# Redesigning an antibody Fv against a PIN domain nuclease

The target was a PIN domain nuclease from an Acidobacteriota bacterium.

Target sequence: MFRLISRRIKLSLDTNVLVYVYDLSAGVKCSRAQELTSELWDLRKGVVSTQVLQELYIALRRRLKIPVSIADASGIVRDYFEWEVVINSRDSIIRAAELEARYKISFWDGLILQAAERAGADLMYSEDLSHGQIYGNVKVLNPFTDS

Starting Fv, with each chain numbered sequentially: VH: QVQLPESGPRLVKPSETLSLTCSVSGESVTKFLVEWTWIRQHPGKGLEWIGNINNRGVPYYSPSLKTRLTISIDTSKNQFYLRLNSATAADTAVYYCARMSQLEKRIRIIHLAMDVWGQGTTVTVSS VL: DIVMTQSPLSLPVTPGEPASISCRSSQSLLLSRSNNLLDWYLQKPGQSPQLLIYLASNRASGVPDRFSGSGSGTYFTLKISRVEAEDVGVYYCMQSRHLPRTFGQGTKVEIK

Computed backbone of the complex, before any changes:
């Protein structure tokens, strides 16, 4: 693995990776997600979009077996305001559609990917997209594999 | 104010099951970013981690006790439990329950520490 | 299992003087560059343990500022800048980096 030097590379996270940070029942994936996010906090190289933060909020409120309170979920989301937060614009919609057509991915995944592109992120961690594939200008890695 | 009184039989016969209850007051056992913990301390000895159960009911056990140990949670009673089968004299100890909670205000680090402890209950395993 | 080794095991102190306890782990406790999953607890005579320090260096709520923690990786120190009579008891380090969670053997701090 390439942890040889201090990285200057921005990294974006897919929503499910962030959800694992707070899902203590996810075992190894929870631990791995906590390692990744802790490192991004230390390096100040994390990127998220307003979409990812909105999806995180809903996952905390609705998807976990025991729902998180509005106050706690809002507090969690607010802490990510220290990261680079990409606000989706009208051009974001068109770029997401282009990525959907080109790579046969969902519009919503395209929307996350274009936000990473706009921030100049070199990598995005995602469980669901193809490990090692380049989408537009962003390489996607699955953080829960050994490769 | 969170309180964690332990309860259960103070004397257990060898080969029987050691069963303890931790009653949680002042907050829900399902509270976010909290795990519920059992610790024991043998006479004149140090502290030993036995296991945890998270707020979603998933337990984690010390490997040395794993084959005999069950930790469970009852959300309707706001309690969590320790069950240690096939007790021997070596299980004689003071047993503590504790809350592991997130103390760092910023979520940069998710780390749970035992910030609230019960008063402890002595369990003796003998004939 | 990560072995946690404390030194000294017994520490007689004079009130007003500094005290220092070390804790060494058989493996690194770093989660990331700056995060060490090492906590310190104090068990006063006849009492349940209480949290003093979490993440190697952060004082828990209500812990006096004469207590401080430091260290990284495999070596950690708890310092008491001026020992008071109420500080007697057994001090434990504990790691949460790898399961099972493990404690050091304890350091008994006592007057004289």
């Amino acid at each position: 693995m390439f942890r040889l030097i201090s990285r200057r590379i921005k990294l974006s996270l897919d929503t499910n990776v962030l959800v694992y940070v707070y899902d203590l029942s996810a075992g190894v994936k929870c631990s791995r997600a906590q390692e990744l996010t802790s490192e991004l906090w230390d390096l100040r190289k994390g990127v998220v979009s307003t979409q990812v933060l909105q999806e995180l909020y809903i996952a905390l409120r609705r998807r976990l077996k025991i729902p998180v309170s509005i106050a706690d979920a809002s507090g969690i989301v607010r802490d990510y305001f220290e990261w680079e937060v990409v606000i989706n614009s009208r051009d974001s919609i068109i770029r997401a559609a282009e990525l959907e057509a080109r790579y046969k991915i969902s519009f919503w995944d395209g929307l996350i990917l274009q936000a990473a592109e706009r921030a100049g992120a070199d990598l995005m961690y995602s469980e669901d997209l193809s490990h090692g594939q380049i989408y537009g200008n962003v390489k996607v890695l699955n953080p829960f594999t050994d490769s | 104010q969170v309180q964690l009184p332990e309860s259960g039989p103070r004397l257990v016969k060898p080969s029987e099951t050691l069963s303890l209850t931790c009653s949680v007051s002042g907050e829900s056992v399902t509270k976010f970013l909290v795990e519920w913990t059992w610790i024991r301390q043998h006479p004149g000895k140090g502290l030993e981690w036995i296991g945890n159960i998270n707020n979603r009911g998933v337990p984690y056990y010390s490997p040395s006790l794993k084959t005999r140990l069950t930790i469970s949670i009852d959300t309707s009673k706001n309690q969590f439990y320790l069950r240690l089968n096939s007790a021997t004299a070596a299980d004689t100890a003071v047993y503590y329950c504790a809350r592991m909670s997130q103390l760092e205000k910023r979520i940069r680090i998710i780390h749970l520490a035992m910030d609230v402890w019960g008063q402890g209950t002595t369990v003796t395993v003998s004939s | 299992d990560i072995v946690m080794t404390q030194s000294p095991l017994s520490l007689p102190v004079t009130p007003g003087e500094p005290a220092s306890i070390s804790c060494r782990s058989s493996q690194s406790l770093l989660l990331s560059r700056s995060n060490n999953l090492l906590d310190w607890y104090l068990q006063k005579p006849g009492q349940s343990p209480q949290l003093l320090i979490y993440l190697a260096s952060n004082r828990a709520s209500g812990v006096p500022d004469r207590f401080s923690g430091s260290g990284s990786g495999t070596y950690f120190t708890l310092k008491i800048s001026r020992v008071e009579a109420e500080d007697v008891g057994v001090y434990y380090c504990m790691q949460s980096r790898h399961l099972p969670r493990t404690f050091g053997q304890g350091t008994k701090v006592e007057i004289k």

All structures and binding outcomes here were predicted by computation, and none was measured.

## Trial 1

Heavy Tyr60Thr, in CDR-H2, shrank an aromatic residue, and light Arg97Ile, in CDR-L3, removed a positive charge. The starting design, the first incumbent, had no reliable placement on the target, so neither old residue had identifiable contacts. Under these replacements, the predicted interface became weaker. The variant's placement was also uncertain, leaving the loss unexplained.

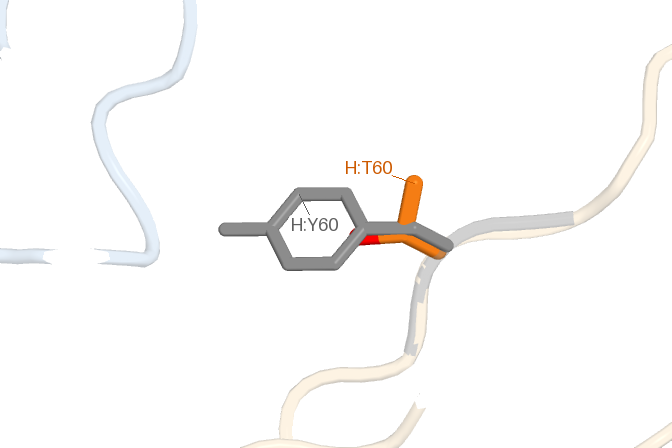
Heavy Tyr60Thr, with the old binder overlaid on the new pose and no target residue near enough to draw; close-ups show old side chains gray, new ones orange and target residues blue. Here and below, any dashes link polar atoms that lie close in one sampled model; the discussion ignores those that don't recur across predictions.

## Trial 2

Heavy Thr30Ile, in CDR-H1, and heavy Arg108Leu, in CDR-H3, replaced a polar and a charged residue, neither with known partners. Carrying both, the binder was predicted to bind worse than the incumbent. Hydrophobic side chains generally help when they can be buried, and no dependable pose emerged to show that these were.

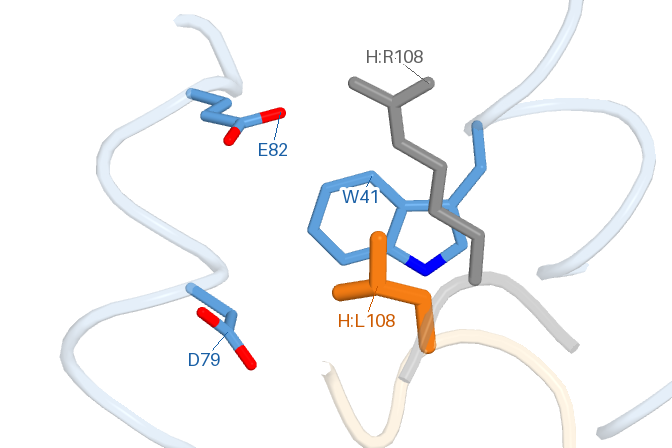
Heavy Arg108Leu with target Trp41, Asp79 and Glu82.

## Trial 3

Light Arg33Tyr put a neutral ring into CDR-L1, where the arginine's contacts were unknown. The predicted result was a regression from the incumbent. The binder remained unplaced, but this lone replacement suggested that arginine's charge or flexibility suited the position better.

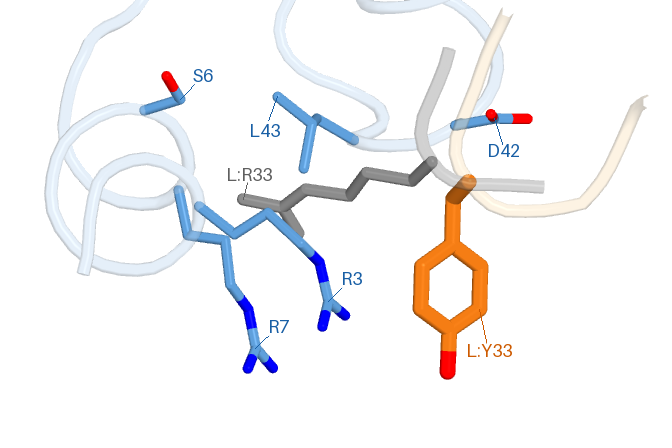
Light Arg33Tyr with target Arg3, Ser6, Arg7, Asp42 and Leu43.

## Trial 4

Heavy Asn55Asp added a negative charge to CDR-H2, and heavy Ile110Gln made a CDR-H3 position polar. Neither original could be assigned a partner. With this pair, the modelled interface weakened. There was no trustworthy geometry to show whether the added charge or the lost hydrophobicity mattered.

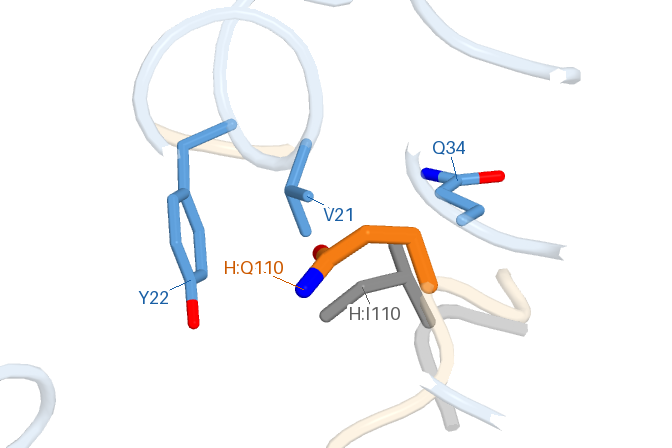
Heavy Ile110Gln with target Val21, Tyr22 and Gln34.

## Trial 5

Heavy Arg108Pro and light Arg33Phe removed two arginines whose contacts were unresolved. The resulting binder was expected to bind less well than the incumbent, and its pose stayed uncertain. Losing positive charge was a possible cause, shared with trials 2 and 3, although proline also restricts the backbone.

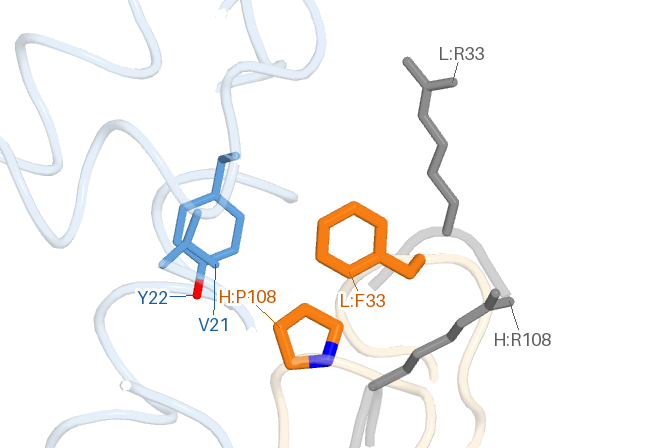
Light Arg33Phe and heavy Arg108Pro with target Val21 and Tyr22, the old binder overlaid on the new pose.

## Trial 6

Light Ser32Tyr and light Asn35Pro brought bulk and rigidity to two CDR-L1 positions with no established contacts. The prediction showed essentially no change from the incumbent, which was retained. With the binder still unplaced, two harmless replacements could not be distinguished from two that cancelled.

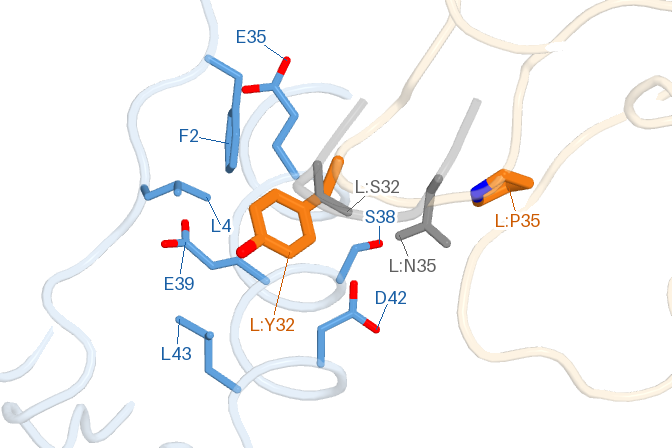
Light Ser32Tyr and Asn35Pro with target residues including Glu35, Ser38, Glu39 and Asp42.

## Trial 7

Light Ser32Ile exchanged the same serine, its partners still unknown, for a branched hydrophobic residue. Under this replacement, the computed interface grew weaker. No credible pose explained why. Size alone seemed an unlikely reason, since the larger tyrosine had been tolerated, albeit alongside a proline.

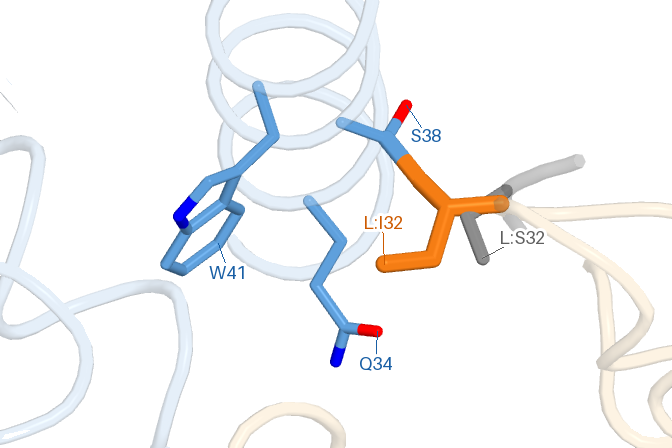
Light Ser32Ile with target Gln34, Ser38 and Trp41, the old binder overlaid on the new pose.

## Trial 8

Heavy Phe32His made a CDR-H1 ring smaller and more polar, while light Leu31Val shortened a CDR-L1 side chain. What the originals touched was undetermined. Carrying these, the binder was predicted to bind worse than the incumbent. Both reduced hydrophobic surface, a plausible cost that the unresolved pose could not confirm.

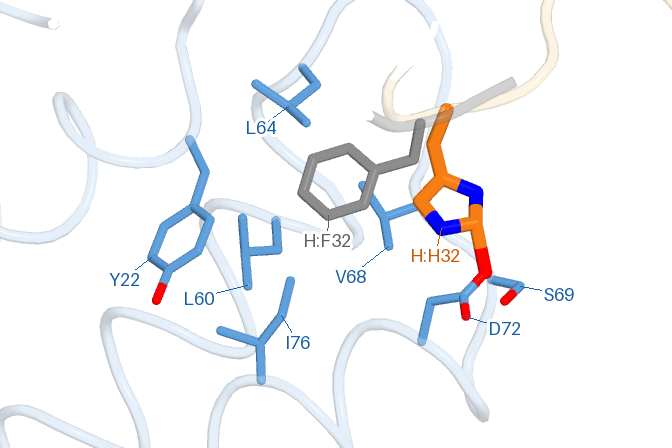
Heavy Phe32His with target residues including Tyr22, Val68, Asp72 and Ile76.

## Trial 9

Heavy Phe32Tyr and heavy Ile110Tyr placed tyrosines at two hydrophobic positions without assigned contacts. In the prediction, this was a step back from the incumbent. Placement remained doubtful. As in trials 4 and 8, these positions had gained polar groups, which can be costly to bury without a hydrogen-bond partner.

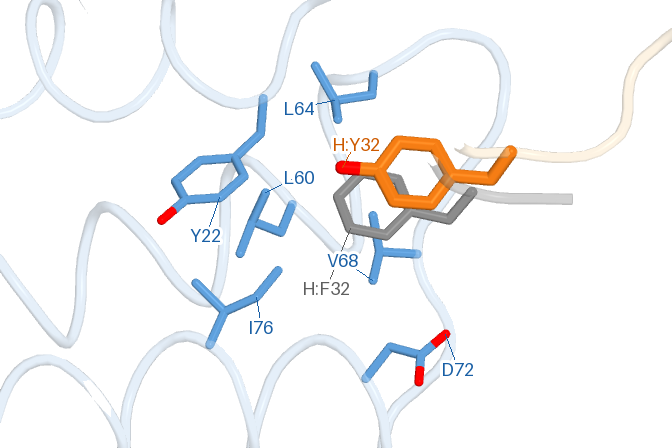
Heavy Phe32Tyr with target residues including Tyr22, Val68, Asp72 and Ile76.

## Trial 10

Light Leu31Ser and light Ser32Trp shifted bulk one position along CDR-L1, where neither old residue had a defined partner. With both in place, the predicted interface became weaker. No contacts could be trusted, and either replacement might have been responsible.

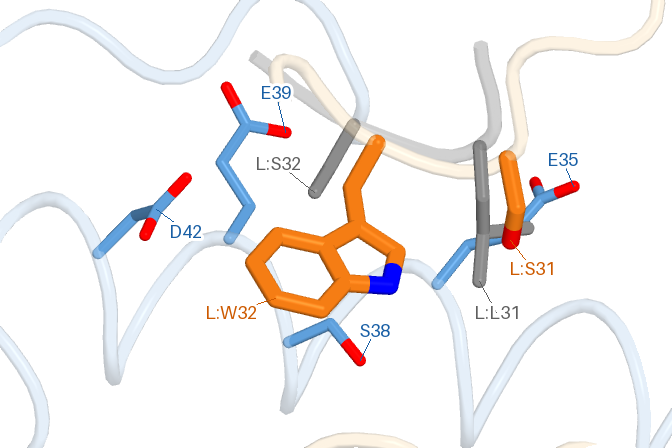
Light Ser32Trp and Leu31Ser with target Glu35, Ser38, Glu39 and Asp42.

## Trial 11

Heavy Tyr60Trp and light Leu31Tyr enlarged two residues whose contacts were unknown. This binder was expected to bind more poorly than the incumbent, and it too lacked a settled pose. Both smaller and larger residues had now fared worse at each position, though always in pairs that obscured the cause.

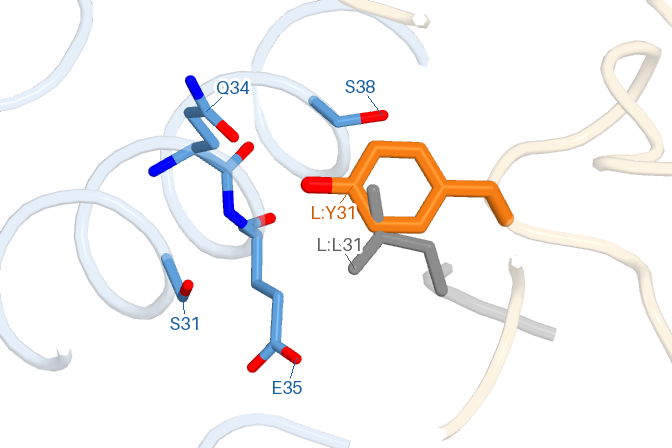
Light Leu31Tyr with target Ser31, Gln34, Glu35 and Ser38.

## Trial 12

Heavy Ile107Tyr replaced a branched CDR-H3 residue, with no identifiable partners, by a ring bearing a hydroxyl. The predicted result was a large improvement on the incumbent, and this variant took its place.

The binder now had a defined pose. Heavy Tyr107 lay against target Gly75 and Ile76 and hydrogen-bonded to target Asp72, while its backbone bonded to target Asp79. These four residues occupy one helix. Glycine, having no side chain, leaves room for a flat ring, and tyrosine can bond to a nearby carboxylate as isoleucine's side chain cannot. That combination probably anchored the loop. Because the replacement came alone, the gain could be credited to it.

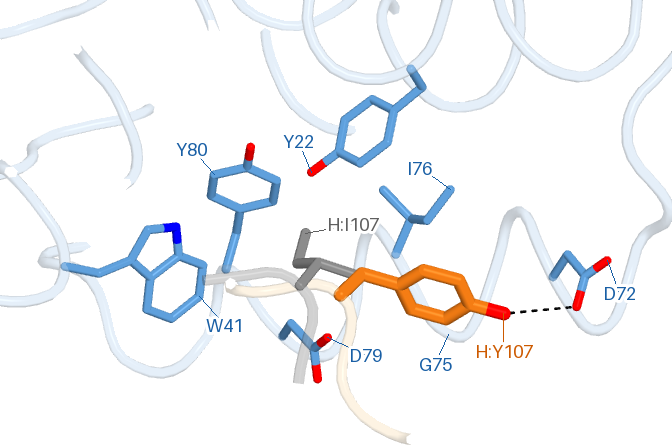
Heavy Ile107Tyr with target residues including Asp72, Gly75, Ile76 and Asp79.

## Trial 13

Heavy Val58Thr, in CDR-H2, and light Leu30Arg, in CDR-L1, were made on the Tyr107 design. The valine had rested against Ser25 in a target loop, and the leucine had made no consistent target contact. Under these replacements, the predicted interface became stronger, and both passed into the incumbent.

Heavy Thr58, shaped much like valine, kept the contact with target Ser25 and added a hydrogen bond to it. Light Arg30 formed a salt bridge with Glu39 on an acidic target helix. Elsewhere, heavy Asn54 gained contact with target Leu24 and light Ser32 with target Glu39, while heavy Arg56 lost contact with target Lys65. Better polar pairing was the likely benefit, but the two contributions could not be separated.

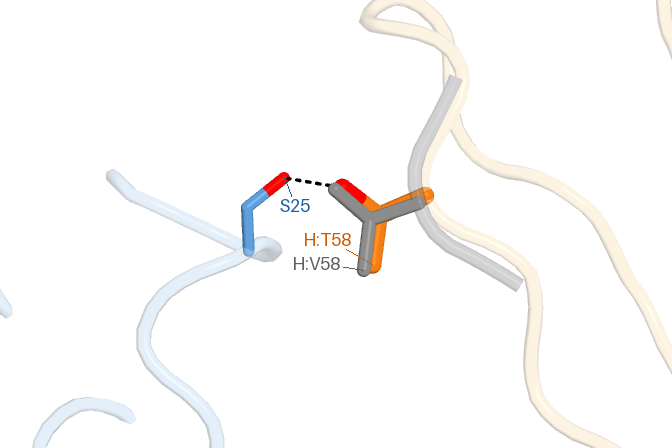
Heavy Val58Thr with target Ser25.

## Trial 14

Heavy Arg56Gln, in CDR-H2, and heavy Arg108Lys, in CDR-H3, came next. Arg56 had formed a salt bridge with target Asp23 and touched target Leu64 and Ile66. Arg108 had lain against target Trp41 and paired with target Glu82. Carrying both replacements, the binder was predicted to bind better than the incumbent, and both were kept.

Heavy Gln56 gave up the salt bridge and the Leu64 contact, stayed against Ile66, and hydrogen-bonded to the target backbone at Lys65 and Ile66. A neutral amide may have suited that loop better than a positive charge beside a lysine. Heavy Lys108 preserved both of arginine's interactions, which the leucine and proline tried earlier could not have done. Heavy Tyr107 also gained packing against target Asp72, and heavy Leu112 against target Leu24. Neither replacement was tested alone.

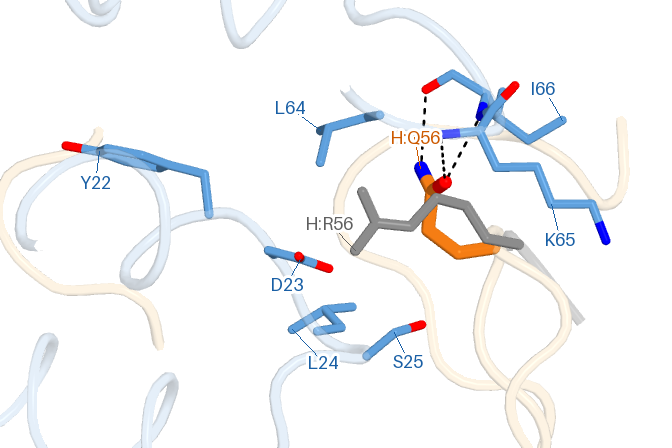
Heavy Arg56Gln with target residues including Asp23, Leu64, Lys65 and Ile66.

## What the predictions favored

The best design combined heavy Arg56Gln, Val58Thr, Ile107Tyr and Arg108Lys with light Leu30Arg. It had a confidently modelled interface and far better predicted binding than the start.

Final Fv: VH: QVQLPESGPRLVKPSETLSLTCSVSGESVTKFLVEWTWIRQHPGKGLEWIGNINNQGTPYYSPSLKTRLTISIDTSKNQFYLRLNSATAADTAVYYCARMSQLEKRYKIIHLAMDVWGQGTTVTVSS VL: DIVMTQSPLSLPVTPGEPASISCRSSQSLRLSRSNNLLDWYLQKPGQSPQLLIYLASNRASGVPDRFSGSGSGTYFTLKISRVEAEDVGVYYCMQSRHLPRTFGQGTKVEIK

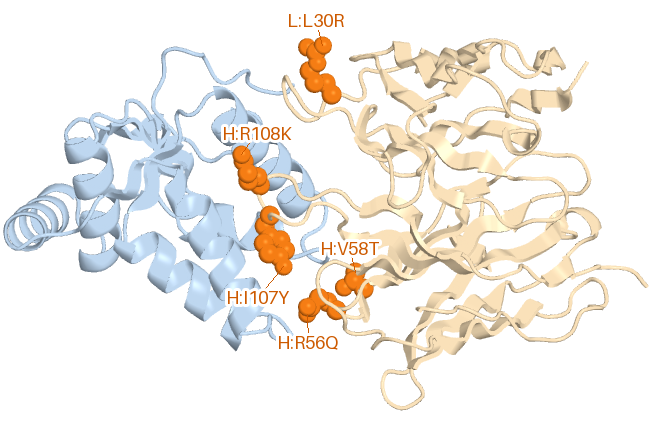
The final complex, with the target pale blue, the binder pale orange and side chains that differ from the start as orange spheres.

The clearest preference was for tyrosine at heavy 107, covering target Gly75 and Ile76 and bonding to Asp72. Beside it, the model favored long, positive side chains at heavy 106 and 108, both paired with target Glu82.

Hydrophobic residues supported this anchor: heavy Phe32 against target Tyr22, Val68 and Ile76, heavy Ile110 against Tyr22, and heavy Leu33 and Leu112 against Leu24. The target's loops favored neutral hydrogen-bonding residues, with heavy Asn54, Thr58 and Tyr60 at Leu24 and Ser25, and heavy Gln56 at the backbone of Lys65 and Ile66.

The light chain met the acidic helix. Its Arg97 paired with target Glu35, its Leu31 lay against Glu35 and Ser38, and its Ser32, Ser34 and Arg33 backbone bonded to Asp42. Light Arg30's salt bridge was absent from the final contacts, so its value remained uncertain.

The predictions discouraged aromatics at light 33, even though its arginine ended up near target Arg7, and isoleucine at light 32. More tentatively, since the evidence came from paired replacements without reliable poses, they argued against removing the charge at heavy 108 or light 97, adding polarity at heavy 32 or 110, and resizing heavy 60 or light 31.